The target is archaeal elongation factor 1-beta, possibly a single domain of it: MNGMGRLITRVKIMPADIDVNLDALVEKVKGKMPDGVQVKRYSKEPIAFGINALLLDMVMDEDTADTDSLEEGLRSIDGVGEVEIVSMSRESARL

The starting binder is a nanobody of 112 residues: EVQLVESGGGLVQAGGSLRLSCVASGITLSRRSNAWYRQPPGNERDWVATILGRIAMYADSVKGRFTVSRDNAKNTLYLQMNSLEPEDTATYYCWDAKSKIWGQGTLVTVSS

Predicted structure:
């Protein structure tokens, strides 16, 4: 379909242990993403004092998006524990 | 060599309780993210609960009924399952996020 936008997939990543450096983990994620998938932004979500989860907004092409492959790829990265797709939304072309 | 060995599964009546154990060897579970997953017959493996340090997290379907805990002195992860329902029938797996190692699984069957 012409004018098809891109998907924003919000992903929550739990660290594999409490010593994982989340800023370094984001860099690993960026380096391992396939063509057409980009980290648009990230934030740290507090779970407890001194412990955060990583929250990623990932942009991907709607017609080639494969969230199962994305989730599997993320789980394979050193320092990544649980991976949860929190939401998916269409990136509006009118924004 | 890293191993995770689950036990405590079995047949239980609806409304009953079971406690699963996962004994680790070759790694020390302390400070890690450890999780329970389950695979219902003919279905994908679903997340159940995770413990990271002292913080426990649960899937919505088990909140209030299941409790994950870890005894670091025994290097053992536990899952206390109360108010069991037939939908809880599955093979339950222990997982260590840092090593990426799964246990062999223990079968839980909940009869109506």
């Amino acid at each position: 379909m012409n004018g098809m936008g891109r998907l924003i997939t919000r992903v929550k990543i739990m660290p594999a242990d409490i010593d994982v450096n989340l800023d370094a983990l984001v860099e690993k994620v960026k380096g391992k993403m396939p063509d057409g998938v980009q980290v648009k932004r990230y934030s740290k979500e507090p779970i407890a004092f001194g412990i955060n989860a990583l929250l990623l907004d990932m942009v991907m092409d709607e017609d080639t998006a494969d969230t199962d492959s994305l989730e599997e790829g993320l789980r394979s990265i050193d320092g990544v524990g649980e991976v949860e797709i929190v939401s998916m939304s269409r990136e509006s072309a009118r924004l | 060599e890293v191993q995770l060995v689950e036990s405590g599964g079995g047949l239980v009546q609806a409304g009953g309780s079971l406690r699963l154990s996962c004994v680790a060897s070759g790694i020390t579970l302390s400070r890690r993210s450890n999780a329970w997953y389950r695979q219902p017959p003919g279905n994908e493996r679903d997340w159940v609960a995770t413990i990271l340090g002292r913080i426990a997290m649960y899937a919505d379907s088990v909140k209030g009924r299941f409790t994950v805990s870890r005894d670091n002195a025994k290097n053992t992860l536990y899952l206390q399952m109360n108010s069991l329902e037939p939908e809880d029938t599955a093979t339950y797996y222990c997982w260590d996020a840092k090593s990426k190692i799964w246990g062999q699984g223990t079968l839980v069957t909940v009869s109506s």

Residues are numbered sequentially along each chain, not by an antibody scheme. The site on the target centers on the stretch from Met14 to Asp19, where a strand runs into a loop. It also takes in Ile47, Ala48, Phe49 and Ile51, and a segment from the helical Arg75 to the strand residue Glu82. The nanobody meets this surface with all three CDR loops, and its CDR1 forms backbone hydrogen bonds with the target's Ala16 and Ile18.

Every structure and every effect on binding described here is computed by a predictive model, not measured. Each design makes one swap in the incumbent, the best binder so far, and is compared with it.

## Design 1: position 54

R54A, in CDR2, is computed to be favorable. Neither the binder's Arg54 nor the alanine replacing it holds a steady contact with the target. Elsewhere, the target's Glu82 loses its hydrogen bond to the binder's Ser33 and gains one to the framework residue Tyr37. Removing a long, charged side chain may let the interface settle differently, but the contacts offer no direct explanation. Ala54 is carried forward.

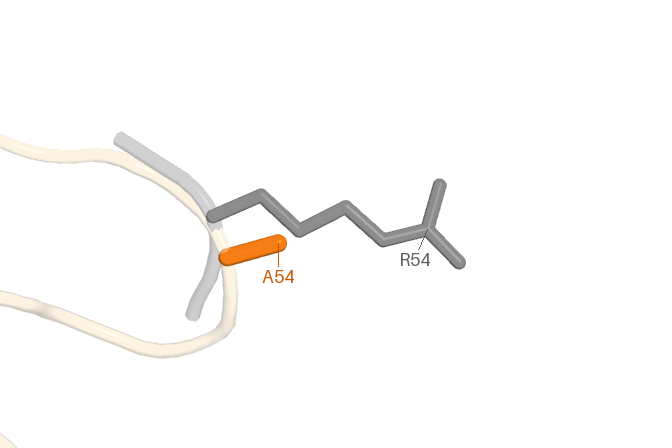
The R54A swap, with no target residue near enough to draw; close-ups show the old side chain in gray, the new one in orange and target residues in blue. Here and below, any dashes link polar atoms that lie close in one sampled model; some don't hold up in repeat predictions, and the text doesn't count them.

## Design 2: position 52

With L52F, the modelled interaction gets much weaker. Leu52 of CDR2 nestles among the target's Pro15, Asp17, Ile18 and Ile51, whereas the phenylalanine variant cannot be placed reliably. Both side chains are hydrophobic, so shape is the likely issue: a broad, rigid ring may not fit where a branched aliphatic group does. Leu52 stays.

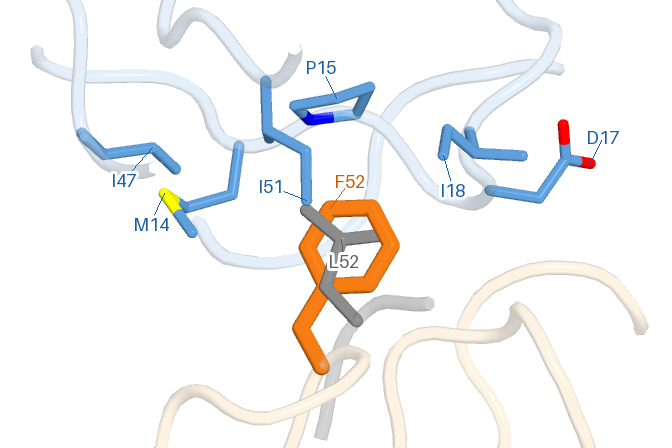
L52F among the target's Met14, Pro15, Asp17, Ile18, Ile47 and Ile51.

## Design 3: position 57

M57W is computed to be roughly neutral. Met57 of CDR2 rests against the target's Met14, and tryptophan does the same. This spot appears to have room for a larger nonpolar group, though the added bulk finds no new partner. The incumbent keeps methionine.

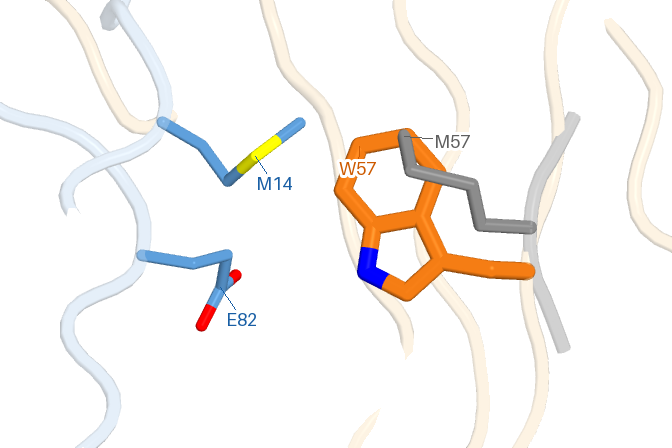
M57W beside the target's Met14 and Glu82.

## Design 4: position 100

K100Q is computed to be strongly unfavorable. In the incumbent, Lys100 of CDR3 donates hydrogen bonds to the backbone of the target's Arg75 and Val80. With glutamine, no dependable binding arrangement emerges. Backbone carbonyls near the end of a helix make a good seat for an ammonium group, and a shorter, neutral amide probably cannot fill it. Lys100 is retained.

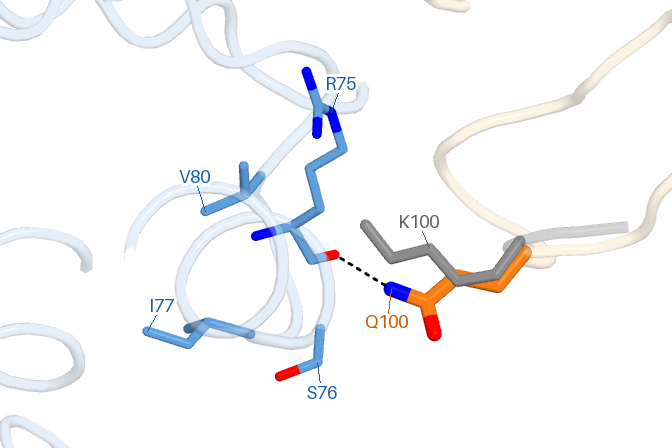
K100Q near the target's Arg75, Ser76, Ile77 and Val80.

## Design 5: position 97

A97S makes the modelled interaction far weaker. The methyl group of Ala97, in CDR3, lies against the target's Ala16, and the serine variant has no well-defined pose. Serine adds only a hydroxyl, but in a snug nonpolar contact that group could cause crowding or be left without a hydrogen-bond partner. The swap is dropped.

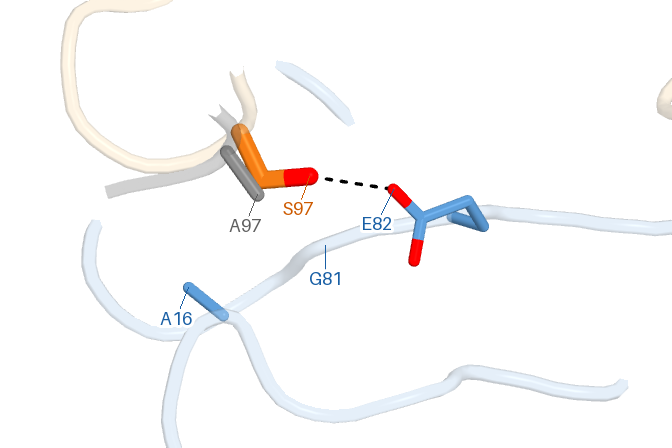
A97S with the target's Ala16, Gly81 and Glu82.

## Design 6: position 97

A97L is computed to be highly unfavorable. Alanine's contact with the target's Ala16 again gives way to an uncertain pose. Because leucine is nonpolar, polarity alone cannot account for both results at this position. Limited space would fit both, and Ala97 remains.

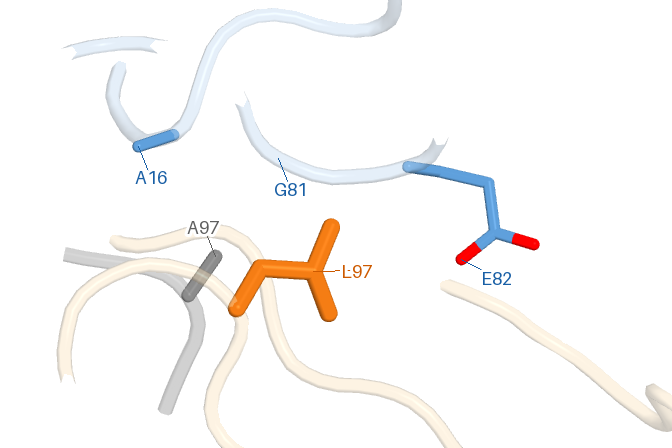
A97L with the target's Ala16, Gly81 and Glu82.

## Design 7: position 31

Under R31K, the modelled interaction gets weaker. Arg31 of CDR1 pairs its backbone with that of the target's Ile18, lays its side chain against the same residue, and forms a salt bridge with Asp19. Lysine preserves the charge, yet the model cannot position this variant with confidence. The reach and flat, hydrogen-bonding tip of arginine may matter as well as its charge. The incumbent is unchanged.

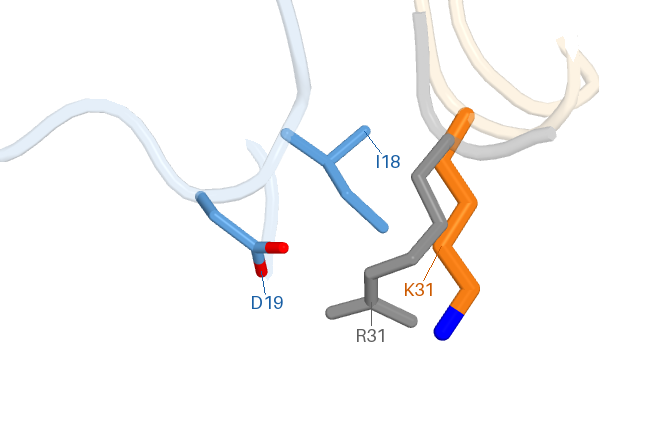
R31K next to the target's Ile18 and Asp19.

## Design 8: position 33

S33L is computed to be strongly favorable. Ser33 of CDR1 touches only the target's Ala16, through packing and a backbone hydrogen bond. Leucine keeps both and extends to Met14, Gly81 and Glu82, while the binder's Ile55 picks up a contact with the target's Ile47. The larger side chain seems to fill space that serine leaves empty, burying nonpolar surface without disturbing the backbone pairing. The new incumbent carries R54A+S33L.

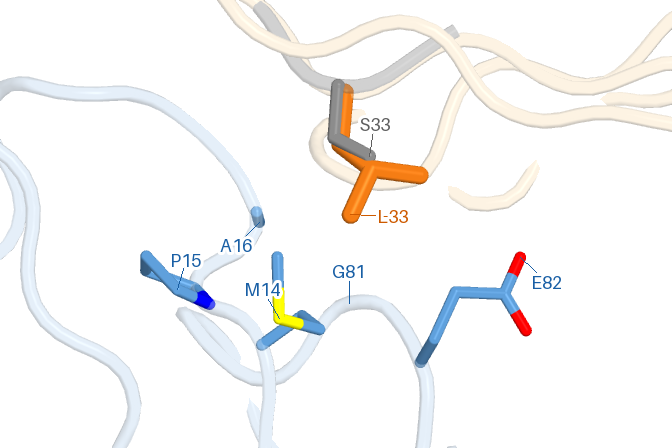
S33L among the target's Met14, Pro15, Ala16, Gly81 and Glu82.

## Design 9: position 100

K100Y leaves the modelled interaction much weaker. In the current incumbent, the binder's Lys100 hydrogen-bonds to the backbone of the target's Arg75, Ile77 and Val80. Tyrosine merely grazes Arg75, and the binder's Arg32 also loses contact with the target's Asp17. Together with the glutamine result, this suggests that the site wants a charged donor on a long, flexible arm. Lysine stays.

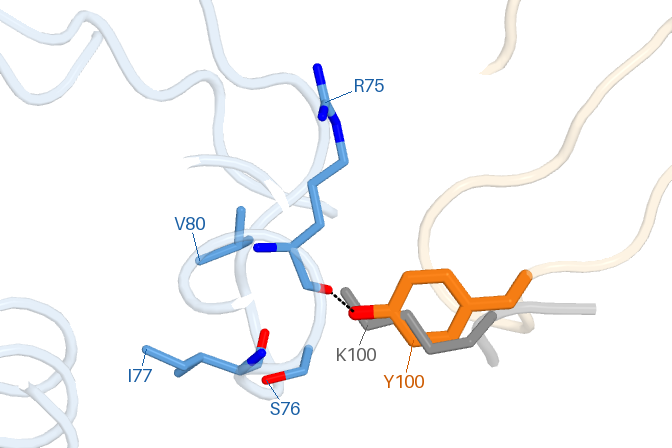
K100Y near the target's Arg75, Ser76, Ile77 and Val80.

## Design 10: position 31

R31L is computed to be unfavorable. Leucine preserves the backbone hydrogen bond and the packing with the target's Ile18, but cannot form the salt bridge to Asp19. On the binder, Tyr37 gains a contact with the target's Glu82, and Arg32 parts from Asp17. The missing ion pair is a plausible cost, although the lysine design shows that a positive charge is not sufficient. Arg31 is kept.

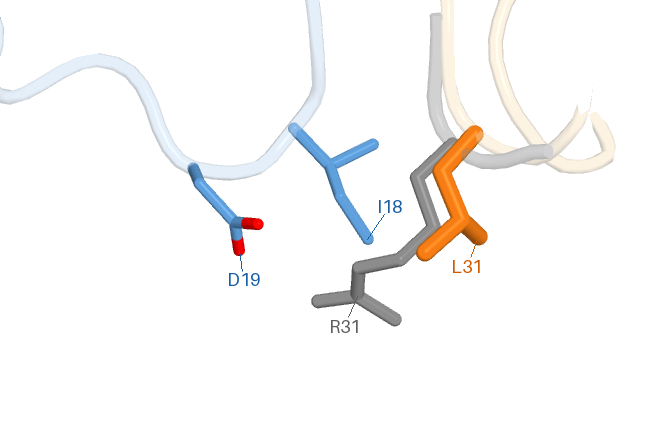
R31L next to the target's Ile18 and Asp19.

## Design 11: position 31

With R31V, the modelled interaction weakens sharply. Like leucine, valine keeps both the backbone bond and the packing with the target's Ile18, while the Asp19 salt bridge and the contact between the binder's Arg32 and the target's Asp17 disappear. The contacts do not clearly explain the larger penalty. Branching close to the backbone may suit this loop poorly. The swap is not adopted.

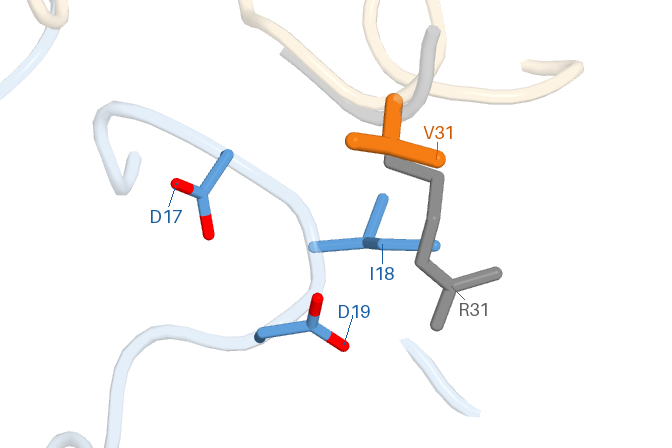
R31V with the target's Asp17, Ile18 and Asp19.

## Design 12: position 31

R31G is computed to be unfavorable. Glycine retains the backbone hydrogen bond to the target's Ile18, but has no side chain for packing or for reaching Asp19. Leucine, valine and glycine all keep the backbone pairing and all fall short, which points to a real contribution from the arginine side chain. That glycine fares better than valine also shows that contacts cannot simply be added up. Arg31 remains.

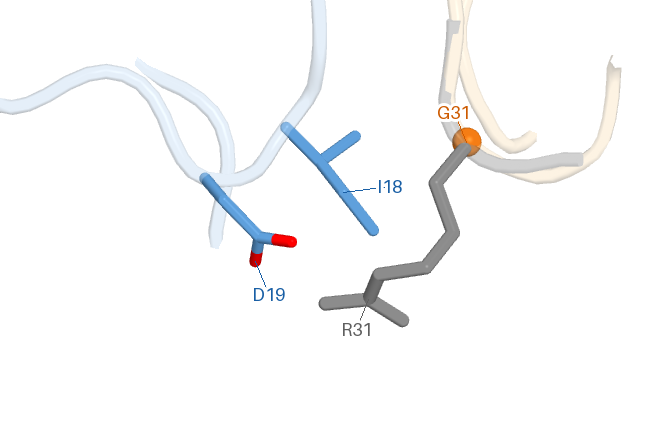
R31G next to the target's Ile18 and Asp19.

## Design 13: position 32

R32K makes the modelled interaction far weaker. Arg32 of CDR1 lies against the target's Asp17, as does the lysine, and the binder's Lys98 even gains a salt bridge with the target's Asp78. These contacts leave the outcome unexplained. Arginine might help to shape the loop, but that is conjecture. The incumbent keeps Arg32.

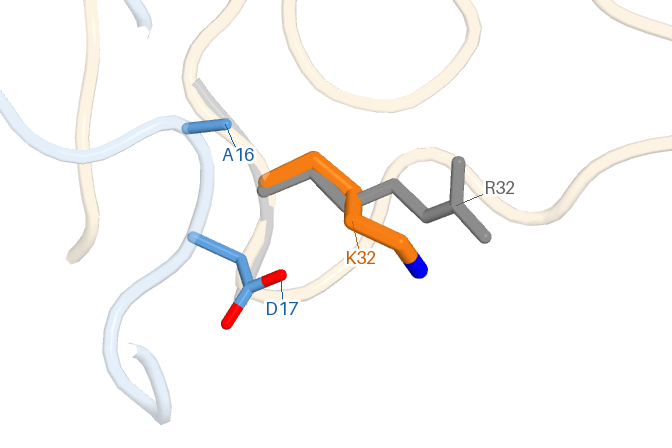
R32K beside the target's Ala16 and Asp17.

## Design 14: position 97

A97M is computed to be very unfavorable. The binder's Ala97 now sits against both Ala16 and Gly81 of the target, and with methionine the complex has no reliable geometry. Polar, branched and flexible replacements have all been poorly tolerated, and each is larger than alanine. The simplest inference is that the chains approach too closely here for more than a methyl group. Alanine stays.

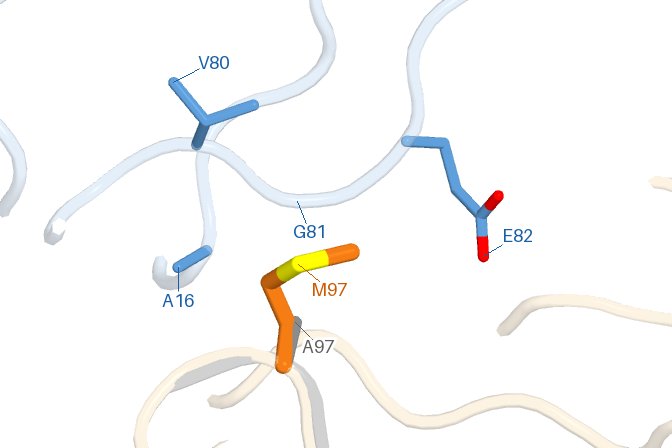
A97M, laid onto the earlier design's pose, with the target's Ala16, Val80, Gly81 and Glu82.

## Design 15: position 55

With I55L, the modelled interaction gets stronger. Ile55 of CDR2 contacts the target's Ile47, Ala48 and Ile51. Leucine keeps the isoleucine contacts and gives up Ala48, while the neighboring binder residue Ala54 comes to rest on the target's Phe49. Moving the branch point outward probably lets CDR2 sit better on this hydrophobic patch. The binder's Arg32 loses its contact with the target's Asp17, so that contact appears dispensable in itself. Leu55 joins the incumbent.

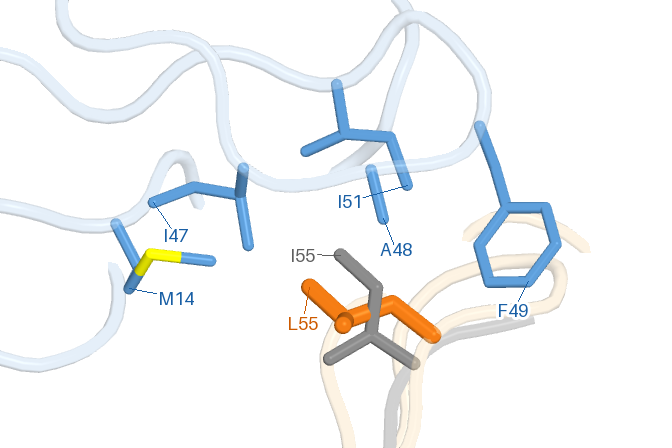
I55L with the target's Met14, Ile47, Ala48, Phe49 and Ile51.

## Design 16: position 33

L33S, which restores the starting residue, is computed to be strongly unfavorable. Serine holds on to the backbone bond and packing with the target's Ala16, but leucine's contacts with Met14 and Glu82 vanish. The binder also loses the hydrogen bond from Trp47 to Glu82, along with the packing of Ala54 on Phe49 and of Leu55 on Ile51. Leu33 thus seems to seat the wider interface as well as filling its own space, and it is retained.

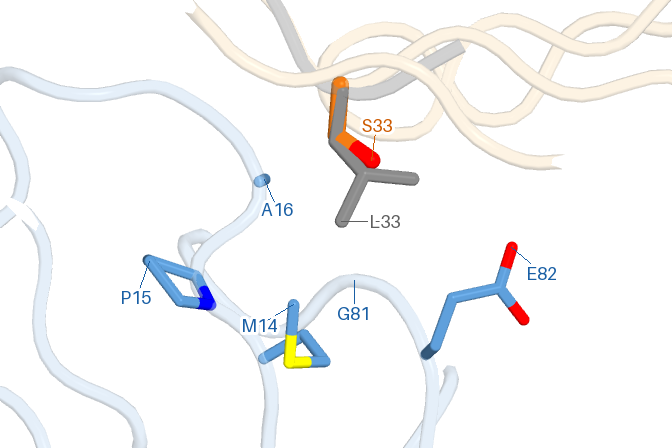
L33S among the target's Met14, Pro15, Ala16, Gly81 and Glu82.

## What the target wants

The best design overall is S33L+R54A+I55L, which has a confidently modelled interface and is predicted to bind far more strongly than the starting nanobody.

Its sequence is: EVQLVESGGGLVQAGGSLRLSCVASGITLSRRLNAWYRQPPGNERDWVATILGALAMYADSVKGRFTVSRDNAKNTLYLQMNSLEPEDTATYYCWDAKSKIWGQGTLVTVSS

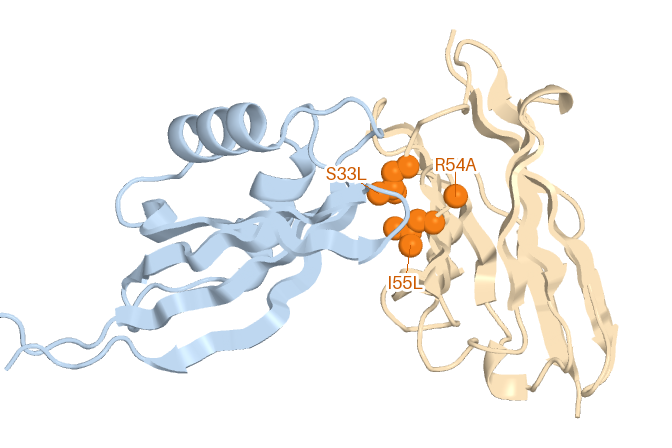
The whole final complex, with the target in pale blue, the binder in pale orange and the side chains that differ from the start as orange spheres.

The predictions favor a binder that pairs its CDR1 backbone with the target's Ala16 and Ile18 and surrounds that pairing with well-fitted aliphatic groups. Leucine suits position 33, over Met14 and Ala16; position 52, between Pro15, Ile18 and Ile51; and position 55, against Ile47 and Ile51. Alanine is preferred to arginine at 54, beside Phe49, while 57 accepts methionine or tryptophan.

On the polar side, they favor arginine at 31 for the target's Ile18 and Asp19, arginine at 32 for reasons that remain unclear, and lysine at 100 for the backbone of Arg75, Ile77 and Val80. The binder's Lys98 pairs with Asp17, and its Tyr37, Trp47 and Thr50 hydrogen-bond to Glu82, though no swap tests these positions.

The predictions argue against anything larger than alanine at 97, a phenylalanine ring at 52, serine at 33 and neutral replacements at 100. Even the conservative change from arginine to lysine is computed to be unfavorable at both 31 and 32.